Client: My target is a DUF1311 domain-containing protein from Silanimonas sp.: MVRILVPLLLCAAFAPGSTSASDRQFTSCMHRAGGITLEMLNCIGQAQERAEARLATTLSKAIGSLSPSRHDSLGDAQRAWLAYRRAHCGFLADPEGGTSASLVSADCWLSLTQERVAFLDTLVDHSTVLLR

My starting minibinder is: MSVVEEDGRIIIAIMDEDGELVGIIIISEDGVSAYIFAIDIEEARISVSDEDLIDTVREALEEYYEEVEIELISEEDGRSRYRVRVRRRR

Structure prediction before any mutation:
Amino acid sequence: MVRILVPLLLCAAFAPGSTSASDRQFTSCMHRAGGITLEMLNCIGQAQERAEARLATTLSKAIGSLSPSRHDSLGDAQRAWLAYRRAHCGFLADPEGGTSASLVSADCWLSLTQERVAFLDTLVDHSTVLLR
Amino acid sequence: MSVVEEDGRIIIAIMDEDGELVGIIIISEDGVSAYIFAIDIEEARISVSDEDLIDTVREALEEYYEEVEIELISEEDGRSRYRVRVRRRR
Repeated sequence: MVRILVPLLLCAAFAPGSTSASDRQFTSCMHRAGGITLEMLNCIGQAQERAEARLATTLSKAIGSLSPSRHDSLGDAQRAWLAYRRAHCGFLADPEGGTSASLVSADCWLSLTQERVAFLDTLVDHSTVLLR
Repeated sequence: MSVVEEDGRIIIAIMDEDGELVGIIIISEDGVSAYIFAIDIEEARISVSDEDLIDTVREALEEYYEEVEIELISEEDGRSRYRVRVRRRR
């Protein structure tokens, strides 16, 4: 029986040398927060605002890279994803979890949004960049 | 969220009151398209730097909604923020 180890090397986009300015802003903000919950929530909220802006631009680029026959299906997927994010992160916001529940929920929203942006970016035509 | 211009396209982000992206409008030489992701949008916000775009936004949304009301909320830093209220077709 052969076990195929699939390394999680799809994180090549997460290489330290390619960290975005947004990631650096978030990391610096969290460092200054020093573990204070309210300040960490503010950092996550600011990162969420930037992630929502990236979602808009990346979604537009993905639509532009797809034939019109794919647009309705992508829109349906996006609609389903919005509902999923709200339900999933709402589930993680355990009302009996105290102050840490707010951090878990906020992190959930940010993580899912960043993951969605990363996926939509795979739909964008980057062929011109690669030819350089 | 504001107007973003990329390669001859204008992208208008539609945000709900919680700051979630609930739609986009794409204005290009090929026309105007609206993509709405939240079914129960009753109130949303847009921000534009060119008030002439509001008629285009209204026309795009009227293809999908029965009623479209757009009201100026504020003007700041060369941008005009609008409240958008829509009613779904039955």

Where do they meet?

Consultant: On the target's helices. The binder's strands and loops cover target Leu55, Ala56, Leu59, Ser60 and Ile63, and reach the target's positively charged Arg79, Arg85 and Arg86. All structures and binding changes here are computed, with no measurement to confirm them. Each mutant is compared with the reference, meaning the best design so far.

Client: Binder Gly23, in the third strand, has no steady target contact. Which way does affinity shift with alanine in its place?

Consultant: Downward; predicted affinity drops sharply, so glycine stays. No reliable bound arrangement emerges. Perhaps there is no room for a methyl group, though the contacts don't establish that.

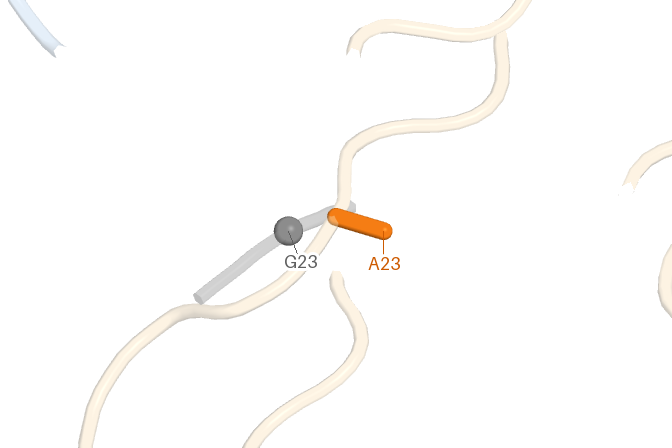
Alanine in place of binder Gly23, with the old side chain gray and the new orange; target residues, blue in close-ups, are too distant to appear. Here and below, any dashes link polar atoms that lie close in one sampled model; the discussion ignores those that don't recur across predictions.

Client: Binder Ile39, in a loop, rests against target Arg79. Can I order proline in its place without losing binding?

Consultant: Yes, binding is predicted to improve, and this mutant becomes the reference. Pro39 only grazes Arg79, while binder Met15 gains contact with target Glu52. Proline restricts the backbone, so it may steady the loop in a useful shape.

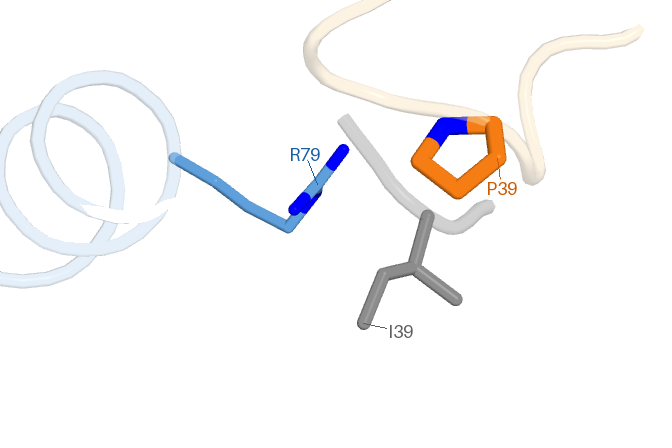
Proline in place of binder Ile39, with target Arg79.

Client: Binder Asp16, in the second strand, brushes target Arg86, and binder loop residue Tyr65 has no steady contact. Does asparagine in place of Asp16, with phenylalanine in place of Tyr65, improve binding?

Consultant: Yes, by prediction, and both carry forward. Asn16 still brushes Arg86, and Phe65 stays off the target. The contacts don't explain the gain, and neither substitution can be credited alone.

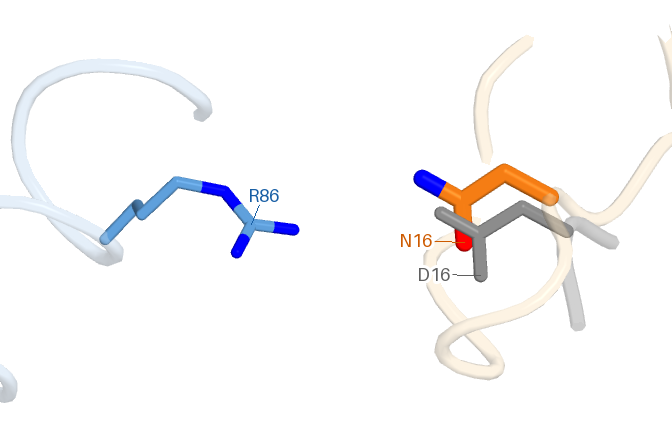
Asparagine in place of binder Asp16, with target Arg86.

Client: Comment on whether tyrosine in place of binder Met15, which meets target Glu52 from the second strand, favours binding.

Consultant: It is predicted neither to favour nor to disfavour it, so methionine stays. The ring also lies against Glu52, suggesting either side chain can supply that contact.

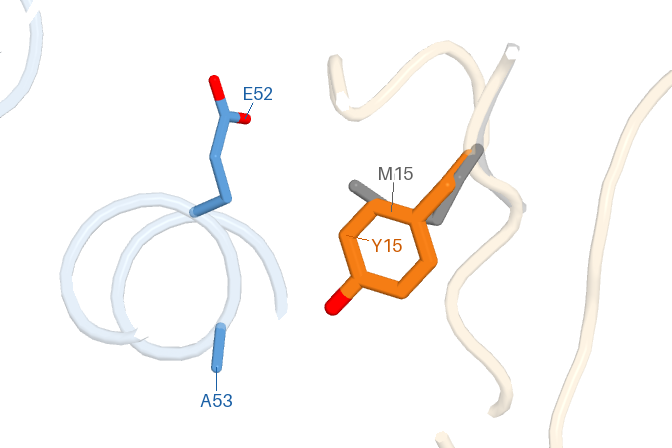
Tyrosine in place of binder Met15, with target Glu52 and Ala53.

Client: In that strand, binder Arg9 hydrogen-bonds to target Ser60. Weaker or stronger with lysine in its place?

Consultant: Neither, as modelled, and arginine remains. Lysine loses the bond and just grazes target Gly64, so that bond appears dispensable, at least with the positive charge preserved.

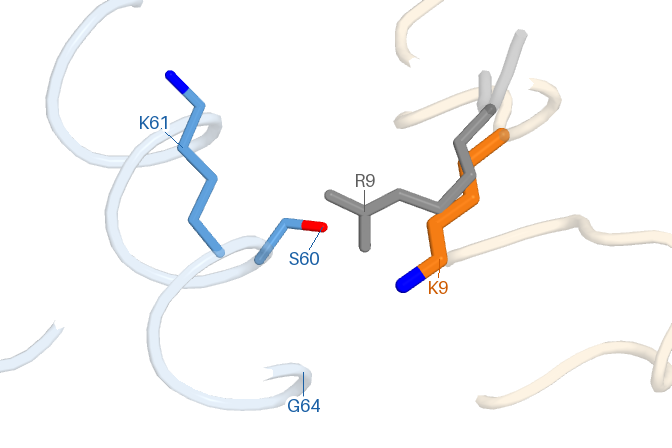
Lysine in place of binder Arg9, with target Ser60, Lys61 and Gly64.

Client: Binder loop residue Glu20 forms salt bridges with target Arg85 and Arg86 and touches target Trp109. What is your verdict on leucine in its place, plus tyrosine in place of binder Met15, beside target Glu52?

Consultant: A predicted hindrance, so neither is kept. Tyr15 meets Glu52, and Leu20 touches Glu52 and Trp109 but cannot form salt bridges. Binder Asp18 also loses its bridge to Arg86, and binder Met1 leaves target Ala53. Binder Phe37 gains target Leu82 but loses its backbone hydrogen bond to target Arg79. Since Tyr15 alone is neutral, removing the negative charge beside two arginines is the likely cause.

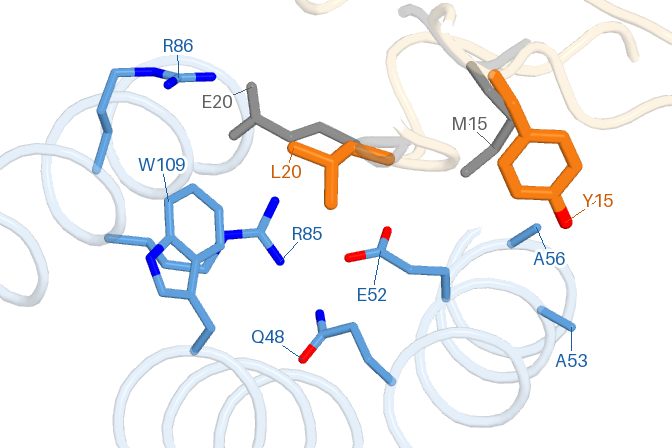
Leucine in place of binder Glu20 and tyrosine in place of Met15, with target residues including Glu52, Arg85, Arg86 and Trp109.

Client: Binder Glu5, in the first strand, skims target Thr57 and Lys61; binder Arg45, in the fifth, has no steady contact. Predict the shift with lysine in place of Glu5 and tyrosine in place of Arg45.

Consultant: Neither direction; predicted affinity is about unchanged, and the reference stands. Neither new residue holds a target contact, which probably explains why the charge changes are tolerated.

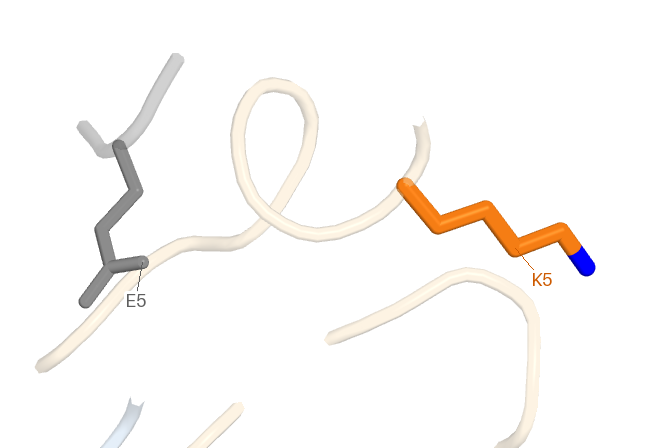
Lysine in place of binder Glu5, with the old binder laid onto the new pose and no target residue near enough to draw.

Client: Binder Ser49 sits in a loop without lasting target contact. Can I safely order valine in its place?

Consultant: Yes, binding is expected to hold steady, though the reference keeps serine. Valine doesn't engage the target either, so this position seems to lie outside the interface.

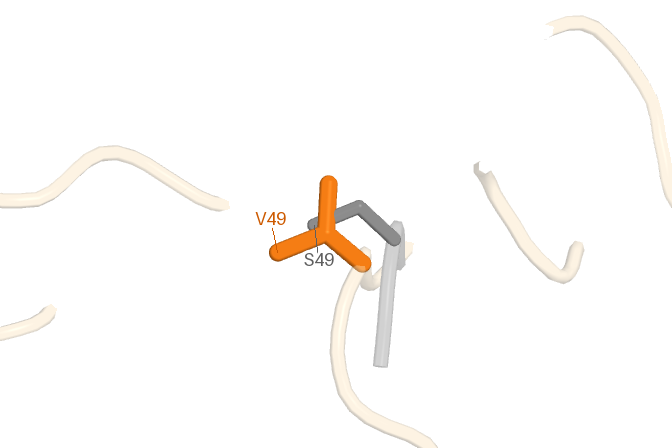
Valine in place of binder Ser49, with no target residue near enough to draw.

Client: Binder Ile11 and Ile26, in the second and third strands, both touch target Ser60, and Ile26 also meets target Ile63. Does threonine in place of Ile11, with valine in place of Ile26, improve binding?

Consultant: No, the prediction is roughly neutral, and neither is adopted. Both still touch Ser60, and Thr11 hydrogen-bonds to it, but Val26 misses Ile63. Binder Arg9 now merely rests against Ser60, and binder Phe37 loses its backbone bond to target Arg79. The new bond may offset these losses.

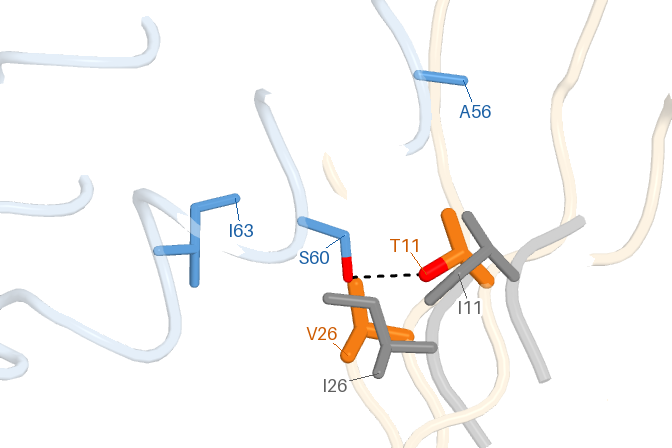
Threonine in place of binder Ile11 and valine in place of Ile26, with target Ala56, Ser60 and Ile63.

Client: Binder loop residue Phe37 lies against target Leu59, Gly75 and Gln78, its backbone bonded to target Arg79. Binder Ile36, in the fourth strand, grazes Arg79, and binder Glu20 pairs with target Arg85 and Arg86. Comment on tyrosine in place of Glu20, glutamate in place of Ile36 and isoleucine in place of Phe37.

Consultant: Together they strongly disfavour predicted binding and are dropped. The complex is too uncertain to read contacts from. Losing both the salt bridges and the Phe37 ring is a plausible cause, but the effects can't be separated.

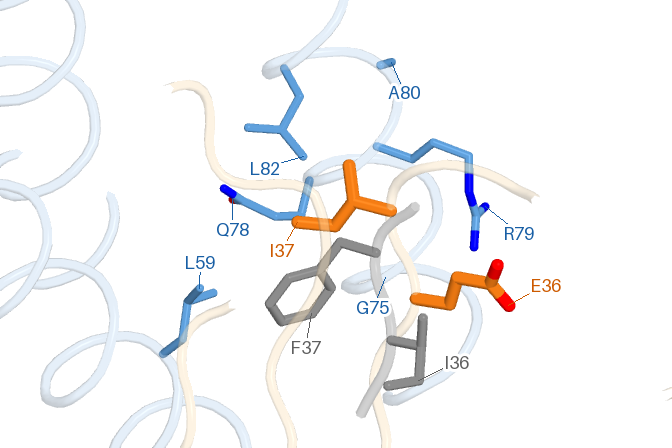
Isoleucine in place of binder Phe37 and glutamate in place of Ile36, laid onto the reference pose, with target residues including Leu59, Gly75, Gln78 and Arg79.

Client: Binder Glu5 skims target Thr57 and Lys61, as binder Ile36 does target Arg79. Weaker or stronger with tryptophan in place of Glu5 and aspartate in place of Ile36?

Consultant: Much weaker, by prediction, so the reference stands. No dependable pose emerges, and such light contacts hardly explain why. Aspartate suits strands poorly and might disturb the fold, but the bulky tryptophan could also contribute.

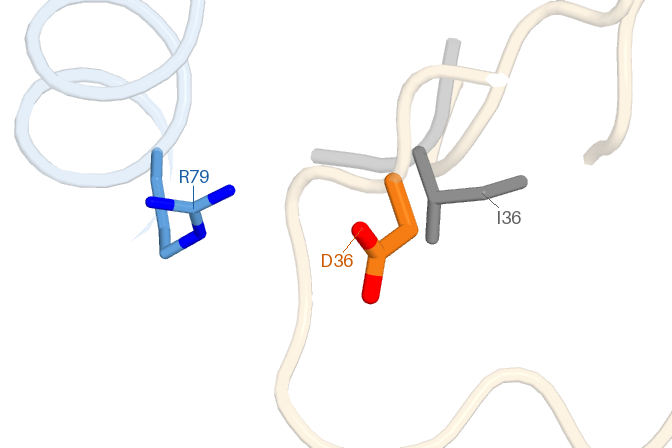
Aspartate in place of binder Ile36, with target Arg79.

Client: Could you give your verdict on just asparagine in place of binder Phe37, the ring against target Leu59, Gly75 and Gln78?

Consultant: A large predicted hindrance; phenylalanine stays. The mutant cannot be placed on the target with confidence. This substitution isolates the position, suggesting that the patch needs a broad nonpolar surface that a small polar amide can't provide.

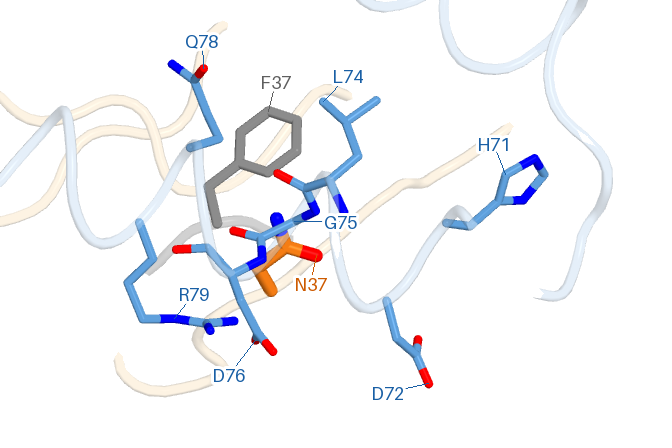
Asparagine in place of binder Phe37, laid onto the reference pose, with target residues including Gly75, Gln78 and Arg79.

Client: Binder Ile24, in the third strand, covers target Ala56, Leu59 and Ser60. Predict the shift with leucine in its place, tyrosine in place of the salt-bridging Glu20, and glutamate in place of Phe37, which also meets Leu59.

Consultant: Downward; predicted affinity falls steeply, and none is kept. There is no trustworthy bound structure. Losing Phe37 might suffice, judging by the asparagine mutant, so this says little about leucine at position 24.

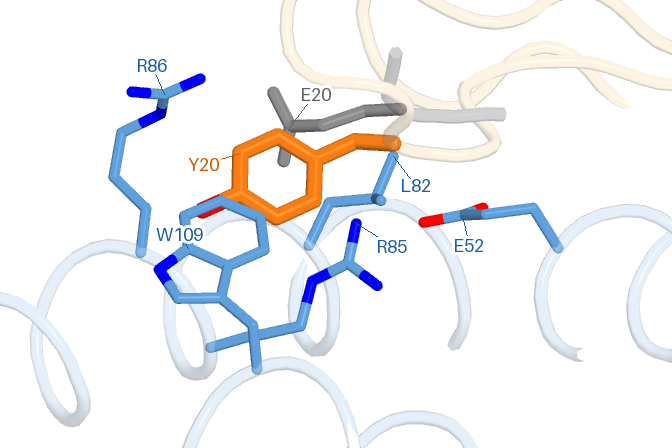
Tyrosine in place of binder Glu20, laid onto the reference pose, with target residues including Arg85, Arg86 and Trp109.

Client: Binder Ala13, in the second strand, grazes target Ala56. Binder Tyr35, in the fourth, meets target Ile63 and His71, while Tyr64, in the binder's helix, has no steady contact. Do glycine in place of Ala13 and histidines in place of Tyr35 and Tyr64 improve binding?

Consultant: Yes, as computed, and all three join the reference. His35 keeps Ile63 but loses His71, and neither Gly13 nor His64 steadily touches the target. The contacts don't account for the gain, which belongs to the set.

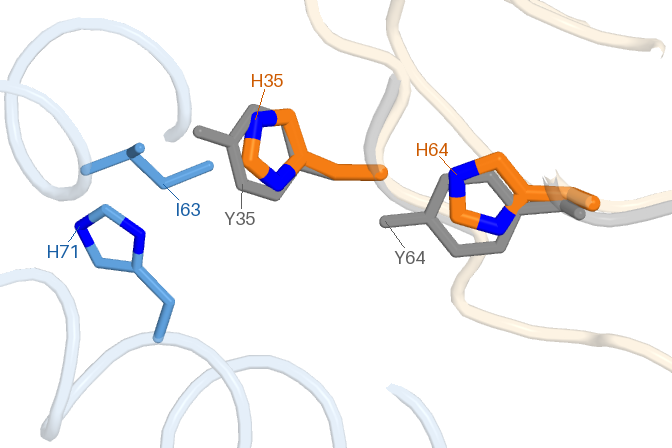
Histidines in place of binder Tyr35 and Tyr64, with target Ile63 and His71.

Client: Binder Val3, in the first strand, touches target Thr57; binder loop residue Gly19 skims target Glu52; and binder Ile24 covers target Ala56, Leu59 and Ser60. Comment on threonine in place of Val3, asparagine in place of Gly19 and glutamine in place of Ile24.

Consultant: They heavily disfavour modelled binding and are discarded. Gln24 hydrogen-bonds to the backbone of Ala56 and Ser60 and still touches Leu59 and Ser60. Thr3 leaves Thr57, while Asn19 skims Glu52. Binder Glu6 gains contact with target Lys61, but binder Arg9 loses its bond to Ser60 and binder Met15 leaves Glu52. Burying a polar amide may cost more than its bonds repay, though the other substitutions could share the blame.

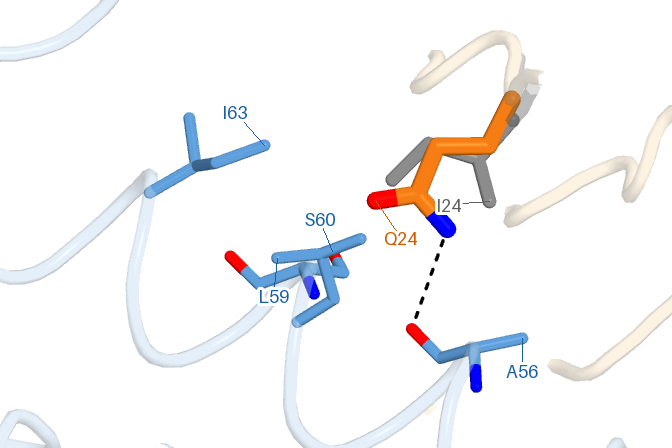
Glutamine in place of binder Ile24, with target Ala56, Leu59, Ser60 and Ile63.

Client: Weaker or stronger with valine in place of binder Ile11, which now rests on target Ala56 and Ser60?

Consultant: Neither, by prediction, so isoleucine stays. Valine keeps both contacts, and binder Glu5 gains a hydrogen bond to Ser60 and contact with target Lys61. A smaller branched side chain apparently suffices.

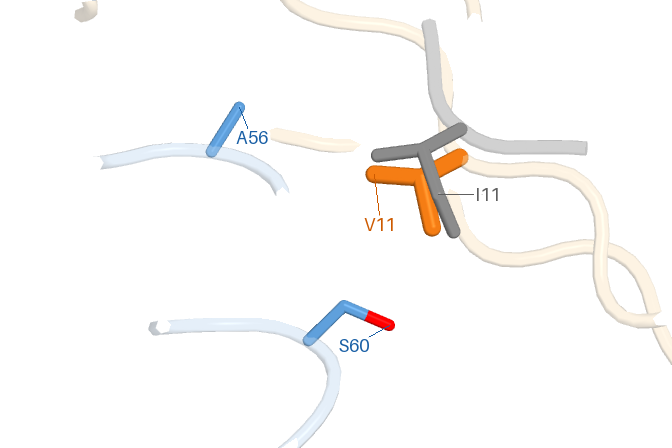
Valine in place of binder Ile11, with target Ala56 and Ser60.

Client: Which design is best overall?

Consultant: The one carrying Gly13, Asn16, His35, Pro39, His64 and Phe65. It is predicted to bind far better than the start, with a confidently modelled interface: MSVVEEDGRIIIGIMNEDGELVGIIIISEDGVSAHIFAPDIEEARISVSDEDLIDTVREALEEHFEEVEIELISEEDGRSRYRVRVRRRR

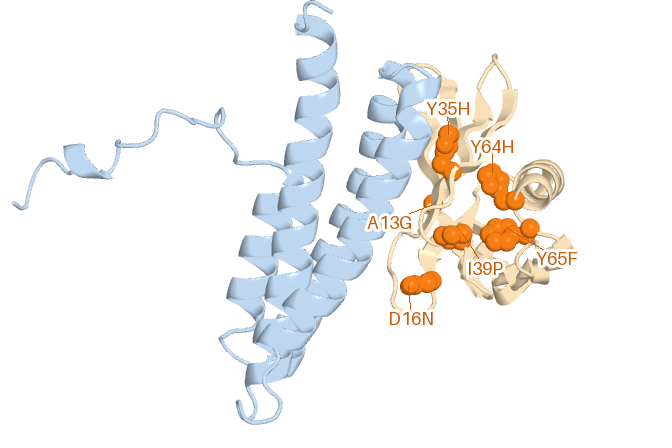
The final complex, with the target pale blue, the binder pale orange and side chains that differ from the start as orange spheres.

Client: So what does this target want from a binder?

Consultant: The predictions favour a nonpolar centre: binder Phe37 against target Leu59, Gly75 and Gln78, and binder Ile24 over target Ala56, Leu59 and Ser60. The case for the aromatic ring is clearer, since Ile24 changes only alongside other residues. Binder Leu21 covers target Leu55 and Ala56 but is never varied. They also favour an acidic residue at binder position 20, facing target Arg85 and Arg86, with glycine at binder position 23 and proline at 39.

Binder positions 9, 11 and 15 tolerate lysine, valine and tyrosine respectively, and the substitutions adopted in groups are best kept together. Avoid enlarging Gly23, removing the charge of Glu20 or making Phe37 polar, and be wary of a polar residue at 24 or an acidic one at 36.